Nanobody design against a bacterial plasmid stabilization protein

The starting design is a nanobody that sits against a mostly helical face of its target, a bacterial plasmid stabilization protein. All structures and binding effects described here are computed predictions, not measurements.

Target sequence: MRLTFHPSVRKDLRGILGYYDERSDSAGDRFYAAFDDARQKIKMAPTQFHLLDDFRRRCDLAKFPYHLVFEIAQDEVFITVLRHNKRHPGLGLRRKRR

Starting nanobody: QVQLQESGGGLEQPGGSLRLSCATSGVVLSGYTMGWYRQAPGKQRELVATFRPGGRINYADFVEGRFTISRDNAKNTVYLQMNGLRPEDTAVYYCHAADNLDDDPYPPEYWGQGTQVTVSS

The two are predicted to dock like this:
């Protein structure tokens, strides 16, 4: 199943990686590995994740206080949010793949 | 915008060493596949080494343990330490970055201008 990201997720990922890269090379790599692990889990079995509402689902990153929010449409996975677990749950509700 | 600038090339004797540097801007190194390629006169550009997101490193077979790719993410710089240089290593060496985030078969990629490495025979 094809997987794509909303542009805001790409921007947020780069900001988070930049933050961890300033701490050490290994911190950025560990965050990316957790992000990539979550991405692969979503890609392999996207319907195993609980629905937040009619369309959105959540996947937590291992060992980091972040999660992904995604949708499934037309045989594609569209990741709409990457956020810290303590951010507002309404972030990214208006994001569409139009 | 993404910019890559190589430096550190030059003339060296067989068995000698050089350290190439690739200064980057507009790139968060841990989010890109970084690489070194080379092109000798009359030959196609060929992969030397890559440093993937997550820390995975690969080398072309001809490297034979002589070269080491590394990076300093805080300084936005990628390196190629070249030891045991041979005349056949003579080429222009290019820094390369690819944004491999999506399942895009043609991810955005970027090239530096290259730095000449010459190993005397």
């Amino acid at each position: 199943m094809r997987l794509t990201f909303h542009p805001s997720v790409r921007k947020d990922l780069r900001g988070i990686l930049g933050y961890y890269d300033e701490r050490s090379d290994s911190a950025g790599d560990r965050f990316y590995a957790a992000f990539d692990d979550a991405r692969q889990k979503i890609k392999m079995a996207p319907t195993q994740f609980h629905l937040l509402d009619d369309f959105r689902r959540r996947c937590d990153l291992a060992k980091f206080p972040y999660h992904l929010v995604f949708e499934i449409a037309q045989d594609e996975v569209f990741i709409t949010v990457l956020r810290h677990n303590k951010r507002h749950p309404g972030l990214g509700l208006r994001r569409k793949r139009r | 915008q993404v910019q890559l600038q190589e430096s550190g090339g030059g003339l060296e004797q067989p068995g000698g060493s050089l350290r190439l540097s690739c200064a980057t801007s507009g790139v968060v190194l841990s989010g890109y596949t970084m690489g070194w390629y080379r092109q000798a006169p009359g030959k196609q550009r060929e992969l030397v080494a890559t440093f993937r997101p997550g820390g995975r490193i690969n080398y072309a077979d001809f490297v034979e343990g002589r070269f080491t790719i590394s990076r300093d993410n805080a300084k936005n710089t990628v390196y190629l330490q070249m030891n045991g240089l041979r005349p056949e290593d003579t080429a222009v060496y290019y820094c390369h970055a690819a944004d491999n985030l999506d399942d895009d078969p043609y991810p955005p990629e970027y090239w530096g201008q290259g730095t000449q490495v010459t190993v005397s025979s």

Numbering is sequential along each chain. In the binder's CDR1, Val28, Ser30 and Tyr32 lie along the target helix bearing Arg14, Leu17 and Asp21. Pro53 in CDR2 rests on target Tyr32, while framework residues Arg71 and Asn73 meet the target's acidic Asp21, Asp25 and Asp29. CDR3 places Leu101 among target Phe5, Arg10, Leu13 and Phe35.

Each round changes the parent sequence, meaning the best binder design so far. Changes carry forward only where stated.

Round 1. Gly31→Val adds a side chain where CDR1 grazes target Leu17. The variant is a poorer predicted binder. It cannot be placed reliably on the target, possibly because the loop needs glycine's small size or flexibility.

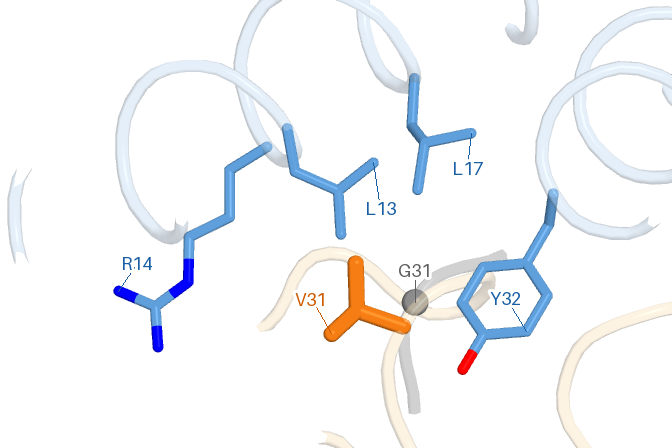
Gly31→Val is shown near target Leu13, Arg14, Leu17 and Tyr32, with the old residue gray, the new one orange and the target blue. Only one of the repeated predictions is pictured each time, with dashes for its possible hydrogen bonds; some don't hold up in repeat predictions, and the text doesn't count them.

Round 2. Asn100→Asp alters a CDR3 residue with no lasting target contact. The change is predicted to be harmless but brings no gain. Aspartate finds no partner either, which probably explains the result.

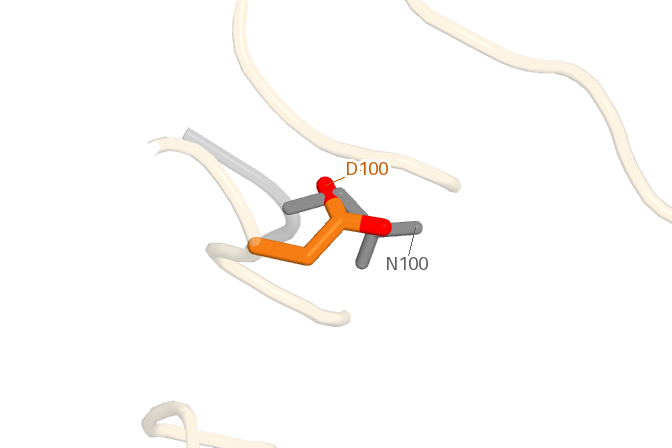
Asn100→Asp is shown with no target residue close enough to draw.

Round 3. Tyr32→Asp replaces the binder tyrosine that hydrogen-bonds to target Arg14. The variant outperforms in silico and becomes the parent sequence. Asp32 forms a salt bridge with Arg14, and binder Ser30 gains contacts with target Asp21 and Asp29. A negative charge likely suits the arginine better than a neutral hydroxyl does.

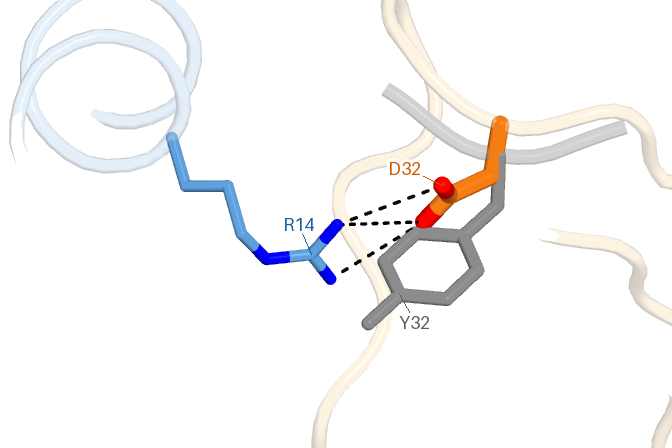
Tyr32→Asp is shown beside target Arg14.

Round 4. Leu101→Phe + Asp103→Trp + Tyr106→Ile reworks CDR3. Leu101 touches target Phe5, Arg10, Leu13 and Phe35, with a backbone hydrogen bond to Arg39. Asp103 bonds to target Leu3 and Lys43, and Tyr106 has no regular partner. The result is a better predicted binder, and all three changes carry forward. Phe101 lies against target Arg10, Leu13 and Tyr32, and Trp103 against Phe5, Val9 and Arg10. Aromatic packing may outweigh the salt bridges lost at binder positions 102 and 103, though no single change can be credited.

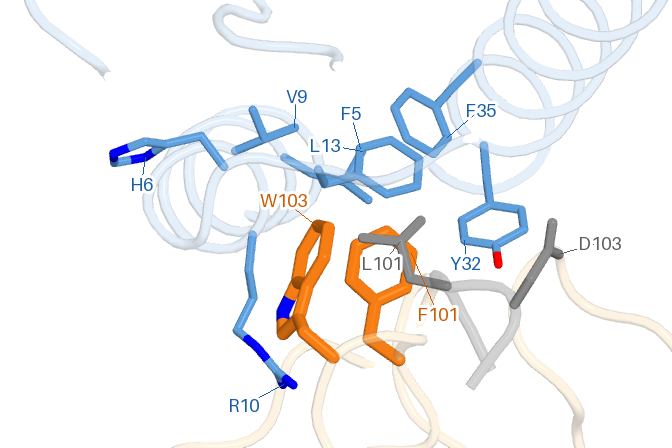
Leu101→Phe + Asp103→Trp is shown among target Phe5, Val9, Arg10, Leu13, Tyr32 and Phe35.

Round 5. Val28→Gln + Ser30→Asn + Trp103→Val alters residues touching target Arg14 and Leu17, the Asp21 to Asp29 stretch, and the Phe5 patch, respectively. Together they are predicted to be harmful. Asn30 hydrogen-bonds to target Asp21 and Asp29, but Gln28 keeps only Leu17 and Val103 makes little contact. The binder also shifts, losing the Asp32 salt bridge and Pro53 packing, which probably costs more than the new bonds return.

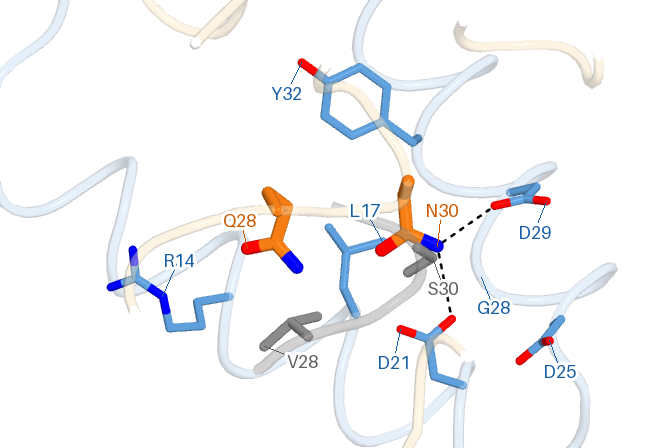
Val28→Gln + Ser30→Asn is shown with target Arg14, Leu17, Asp21, Asp29 and Tyr32.

Round 6. In Leu29→Asn + Gly54→Lys, the old leucine bonds through its backbone to target Asp21, and the glycine skims target Asp29 and Tyr32. The pair underperforms badly in silico. No dependable binding position emerges, so contacts cannot show which change is responsible.

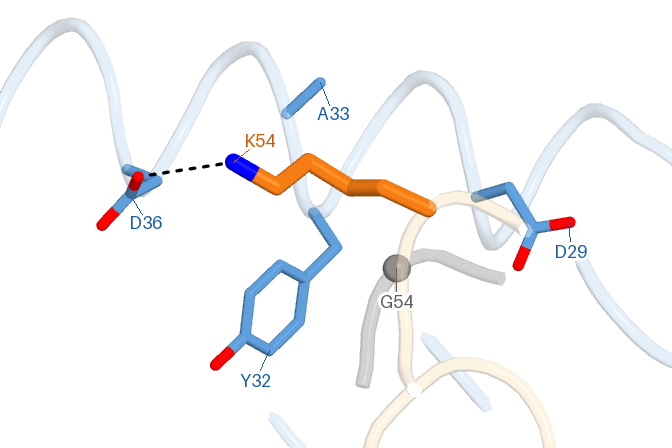
Gly54→Lys is shown near target Asp29, Tyr32, Ala33 and Asp36.

Round 7. Pro53→Ile replaces the ring resting on target Tyr32. This is a far poorer predicted binder. Isoleucine still reaches the tyrosine, but the binder moves and its Ser30 no longer rests against target Asp29. Proline's compact, rigid shape may help seat the neighbouring loops.

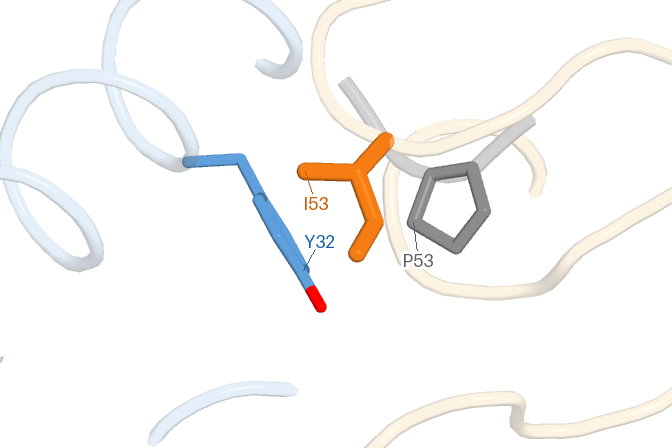
Pro53→Ile is shown against target Tyr32.

Round 8. Asp99→Gly removes a side chain that forms salt bridges with target Arg10 and Arg14. Predicted binding is about the same, and the parent sequence stays. Gly99 has no lasting contact, while binder Trp103 gains target Phe35. Either the bridges contribute little overall or the new packing may offset them.

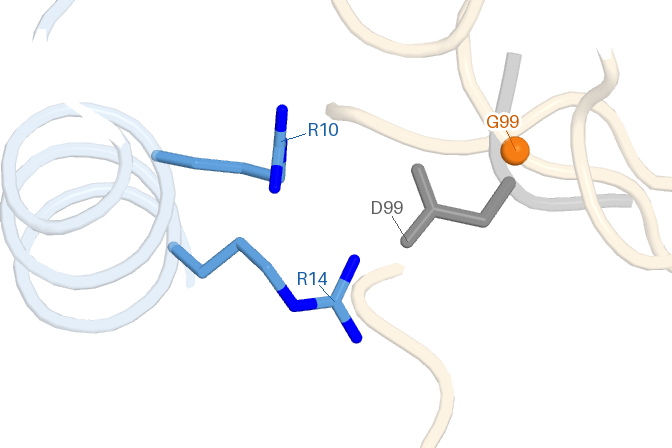
Asp99→Gly is shown with target Arg10 and Arg14.

Round 9. Gly26→Phe + Asp99→Ser changes the same aspartate and a glycine that brushes target Arg14. The combination is predicted to be very harmful. The binder's placement becomes uncertain. Since losing the Asp99 side chain is tolerated in round 8, bulk at position 26 is the likelier cause.

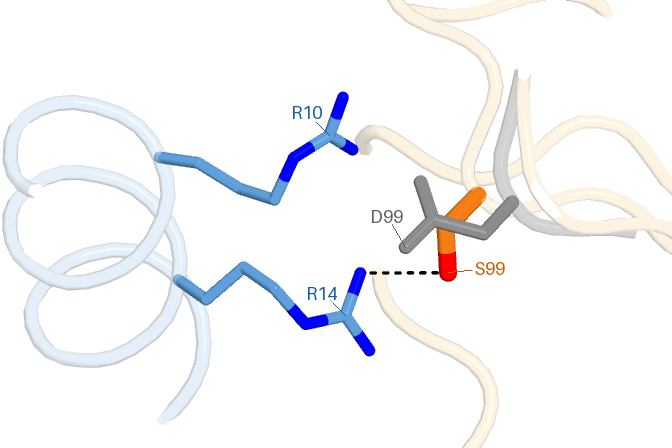
Asp99→Ser is shown with target Arg10 and Arg14.

Round 10. Val28→Thr + Phe101→Leu + Trp103→Asp alters the valine on target Arg14 and Leu17 and reverts both aromatics around target Arg10. The variant underperforms by a wide margin in silico. CDR3 recovers its starting contacts, salt bridges included, and Thr28 touches only Leu17. This fits a preference for aromatics in CDR3, although threonine may share the blame.

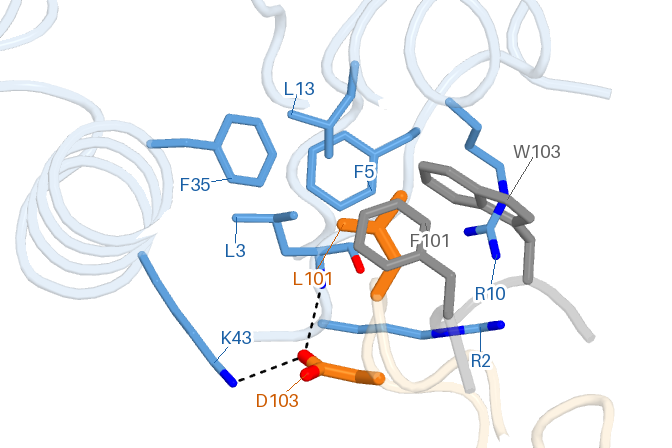
Phe101→Leu + Trp103→Asp is shown among target Leu3, Phe5, Arg10, Leu13, Phe35 and Lys43.

Round 11. Leu29→Arg + Gly31→Lys + Gly55→Pro involves the glycine near target Leu17 and two residues, Leu29 and Gly55, whose backbones bond to target Asp21 and Asp29. A much poorer predicted binder results. It has no reliable fit. The long side chains may disturb CDR1, and proline lacks the backbone NH needed to donate a hydrogen bond.

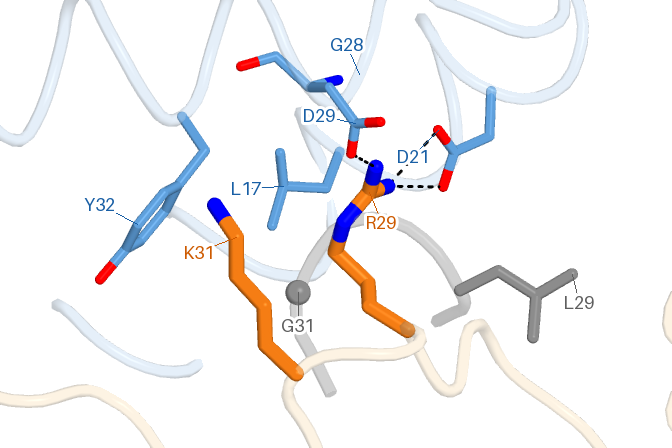
Leu29→Arg + Gly31→Lys is shown near target Leu17, Asp21, Gly28, Asp29 and Tyr32.

Round 12. Phe101→Glu exchanges the ring lying against target Arg10, Leu13 and Tyr32 for an acid. This change alone is predicted to be severely harmful. No convincing complex forms in the model. Despite the nearby arginine, the site is probably too hydrophobic for a carboxylate.

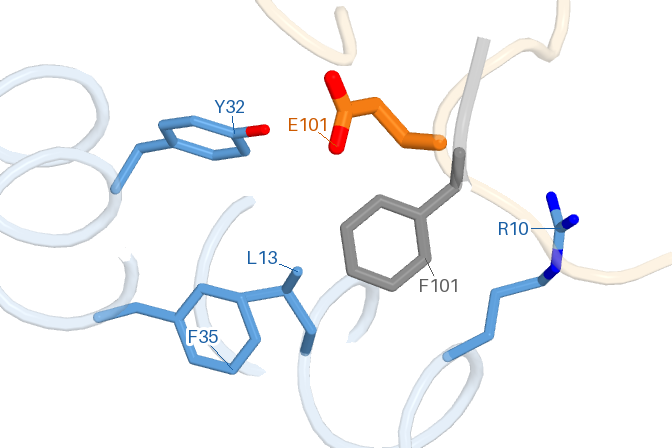
Phe101→Glu is laid onto the parent's pose, with target Arg10, Leu13, Tyr32 and Phe35.

Round 13. Ser30→His + Pro53→Met replaces the serine that bonds to target Asp21 and nestles against Gly28 and Asp29, plus the proline on target Tyr32. In silico, the variant strongly underperforms. Its position is unresolved, perhaps because one or both sites have little room for a larger residue.

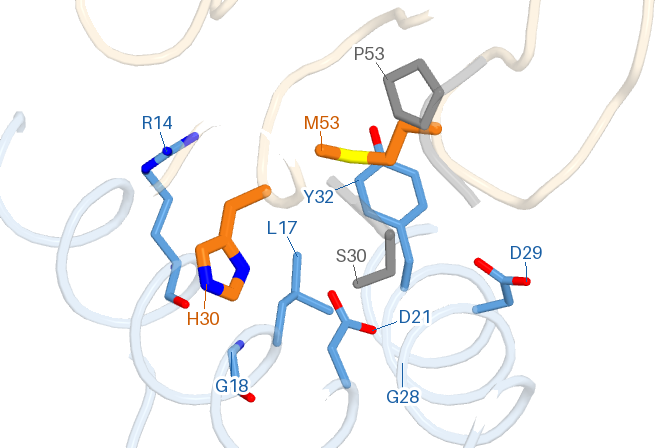
Ser30→His + Pro53→Met is laid onto the parent's pose, with target Leu17, Asp21, Gly28, Asp29 and Tyr32.

Round 14. Pro53→Val puts a small branched residue at the contact with target Tyr32. The variant is a poorer predicted binder. Valine keeps that contact, and binder Arg71 gains a bond to the backbone of target Asp25. As with isoleucine, touching the tyrosine seems insufficient, which suggests that proline's backbone constraint matters.

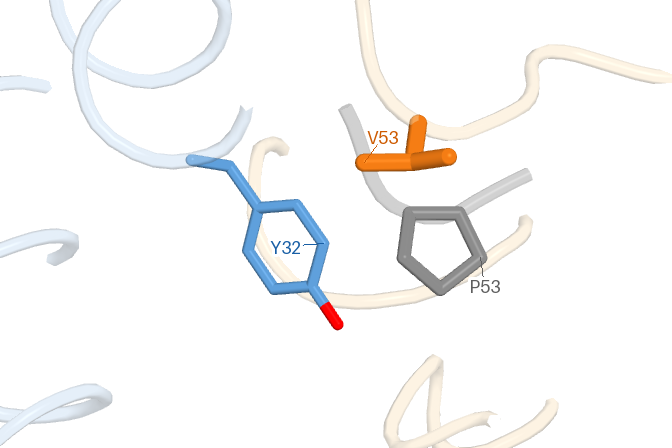
Pro53→Val is shown against target Tyr32.

Round 15. Ser30→Lys + Gly55→Tyr + Phe101→Glu changes hydrogen-bonding partners of target Asp21 and Asp29, along with the ring on target Leu13. The set is predicted to be very harmful. No trustworthy arrangement is found. Glu101 has that effect alone, so little can be learned about the other two changes.

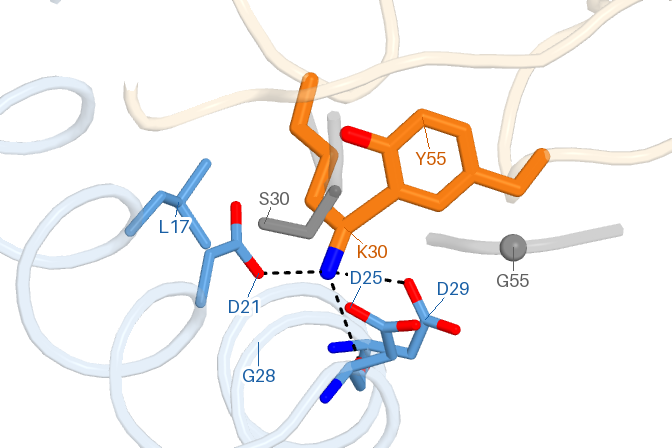
Ser30→Lys + Gly55→Tyr is shown near target Leu17, Asp21, Asp25, Gly28 and Asp29.

Round 16. Leu29→Arg + Asp32→Leu alters the backbone partner of target Asp21 and the salt-bridge partner of target Arg14. This variant greatly underperforms in silico. It has no well-defined placement. Leucine cannot pair with the arginine's charge, but replacing Leu29 may also upset the loop.

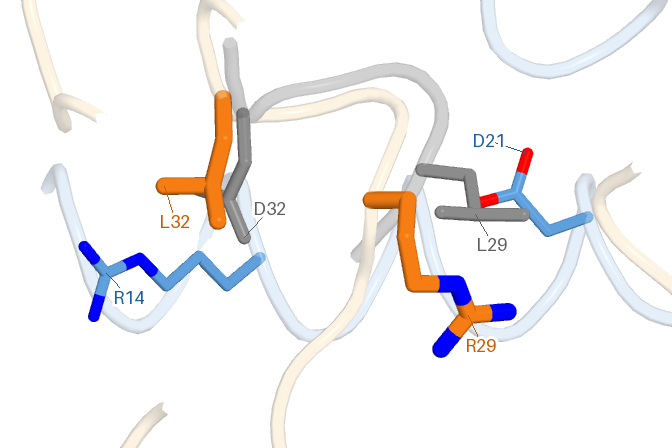
Leu29→Arg + Asp32→Leu is shown with target Arg14 and Asp21.

Round 17. Ser30→Arg + Trp103→Asn replaces the serine beside target Asp21 and Asp29 and the tryptophan on target Phe5, Val9 and Arg10. The result is a far poorer predicted binder. Arg30 forms salt bridges with both aspartates, but Asn103 hardly reaches the target. The binder shifts and loses the Asp32 salt bridge and Pro53 packing. The new charge pairs apparently cannot make up for those losses.

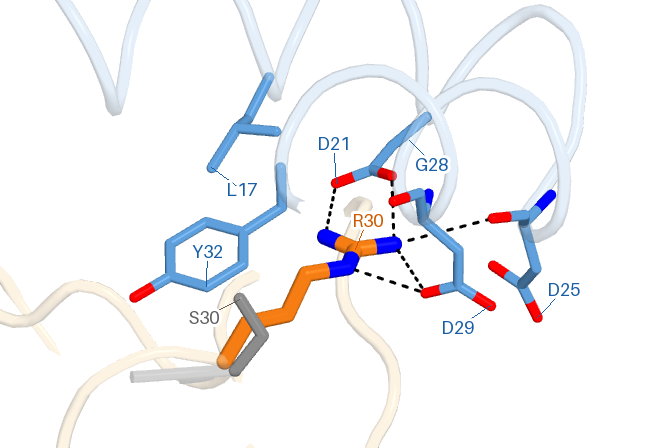
Ser30→Arg is shown with the old binder laid onto the new pose, near target Asp21, Asp25, Gly28, Asp29 and Tyr32.

Round 18. Asp99→Ile + Asp102→Leu replaces two CDR3 acids, the first paired with target Arg10 and Arg14, the second just reaching target Arg39. The pair is predicted to be helpful and is kept. Ile99 only grazes Arg14, whereas Leu102 settles against target Phe5 and Arg10. Added nonpolar contact is a plausible reason, though neither change is tested alone.

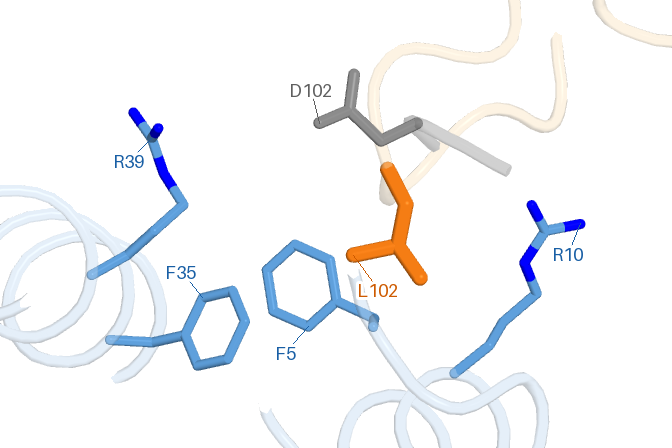
Asp102→Leu is shown among target Phe5, Arg10, Phe35 and Arg39.

The best design overall comes from round 18: QVQLQESGGGLEQPGGSLRLSCATSGVVLSGDTMGWYRQAPGKQRELVATFRPGGRINYADFVEGRFTISRDNAKNTVYLQMNGLRPEDTAVYYCHAAINFLWDPIPPEYWGQGTQVTVSS

It carries Tyr32→Asp + Asp99→Ile + Leu101→Phe + Asp102→Leu + Asp103→Trp + Tyr106→Ile and is a far better predicted binder than the start, with a confidently modelled interface. Phe101 and Leu102 together cover target Phe5, Arg10 and Leu13, while Trp103 now leans on target Arg39.

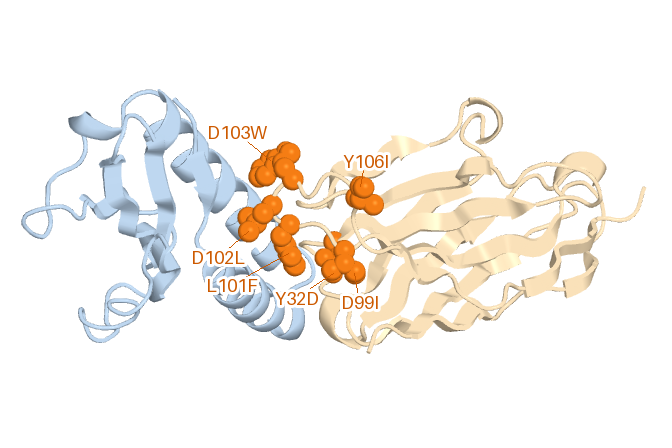
The whole final complex is shown with the target pale blue, the binder pale orange and side chains that differ from the start as orange spheres.

Against this target, the predictions favor aromatic and nonpolar side chains at binder positions 101 to 103, even though arginines border that patch. They favor an acid at position 32 to pair with target Arg14, while the acid at 99 appears dispensable. They also favor keeping Gly31 and the rigid Pro53. Val28, Ser30 and framework Arg71 and Asn73 supply much of the remaining modelled interface.

The predictions disfavor glutamate at 101, valine at 31 and branched replacements for Pro53. Keeping binder Gly26, Val28, Leu29, Ser30, Gly54 and Gly55 also looks prudent, although that evidence comes only from combined changes. Extra polar bonds to the target's acidic patch bring no predicted benefit when the binder also shifts and loses its hold on target Arg14 and Tyr32 through Asp32 and Pro53.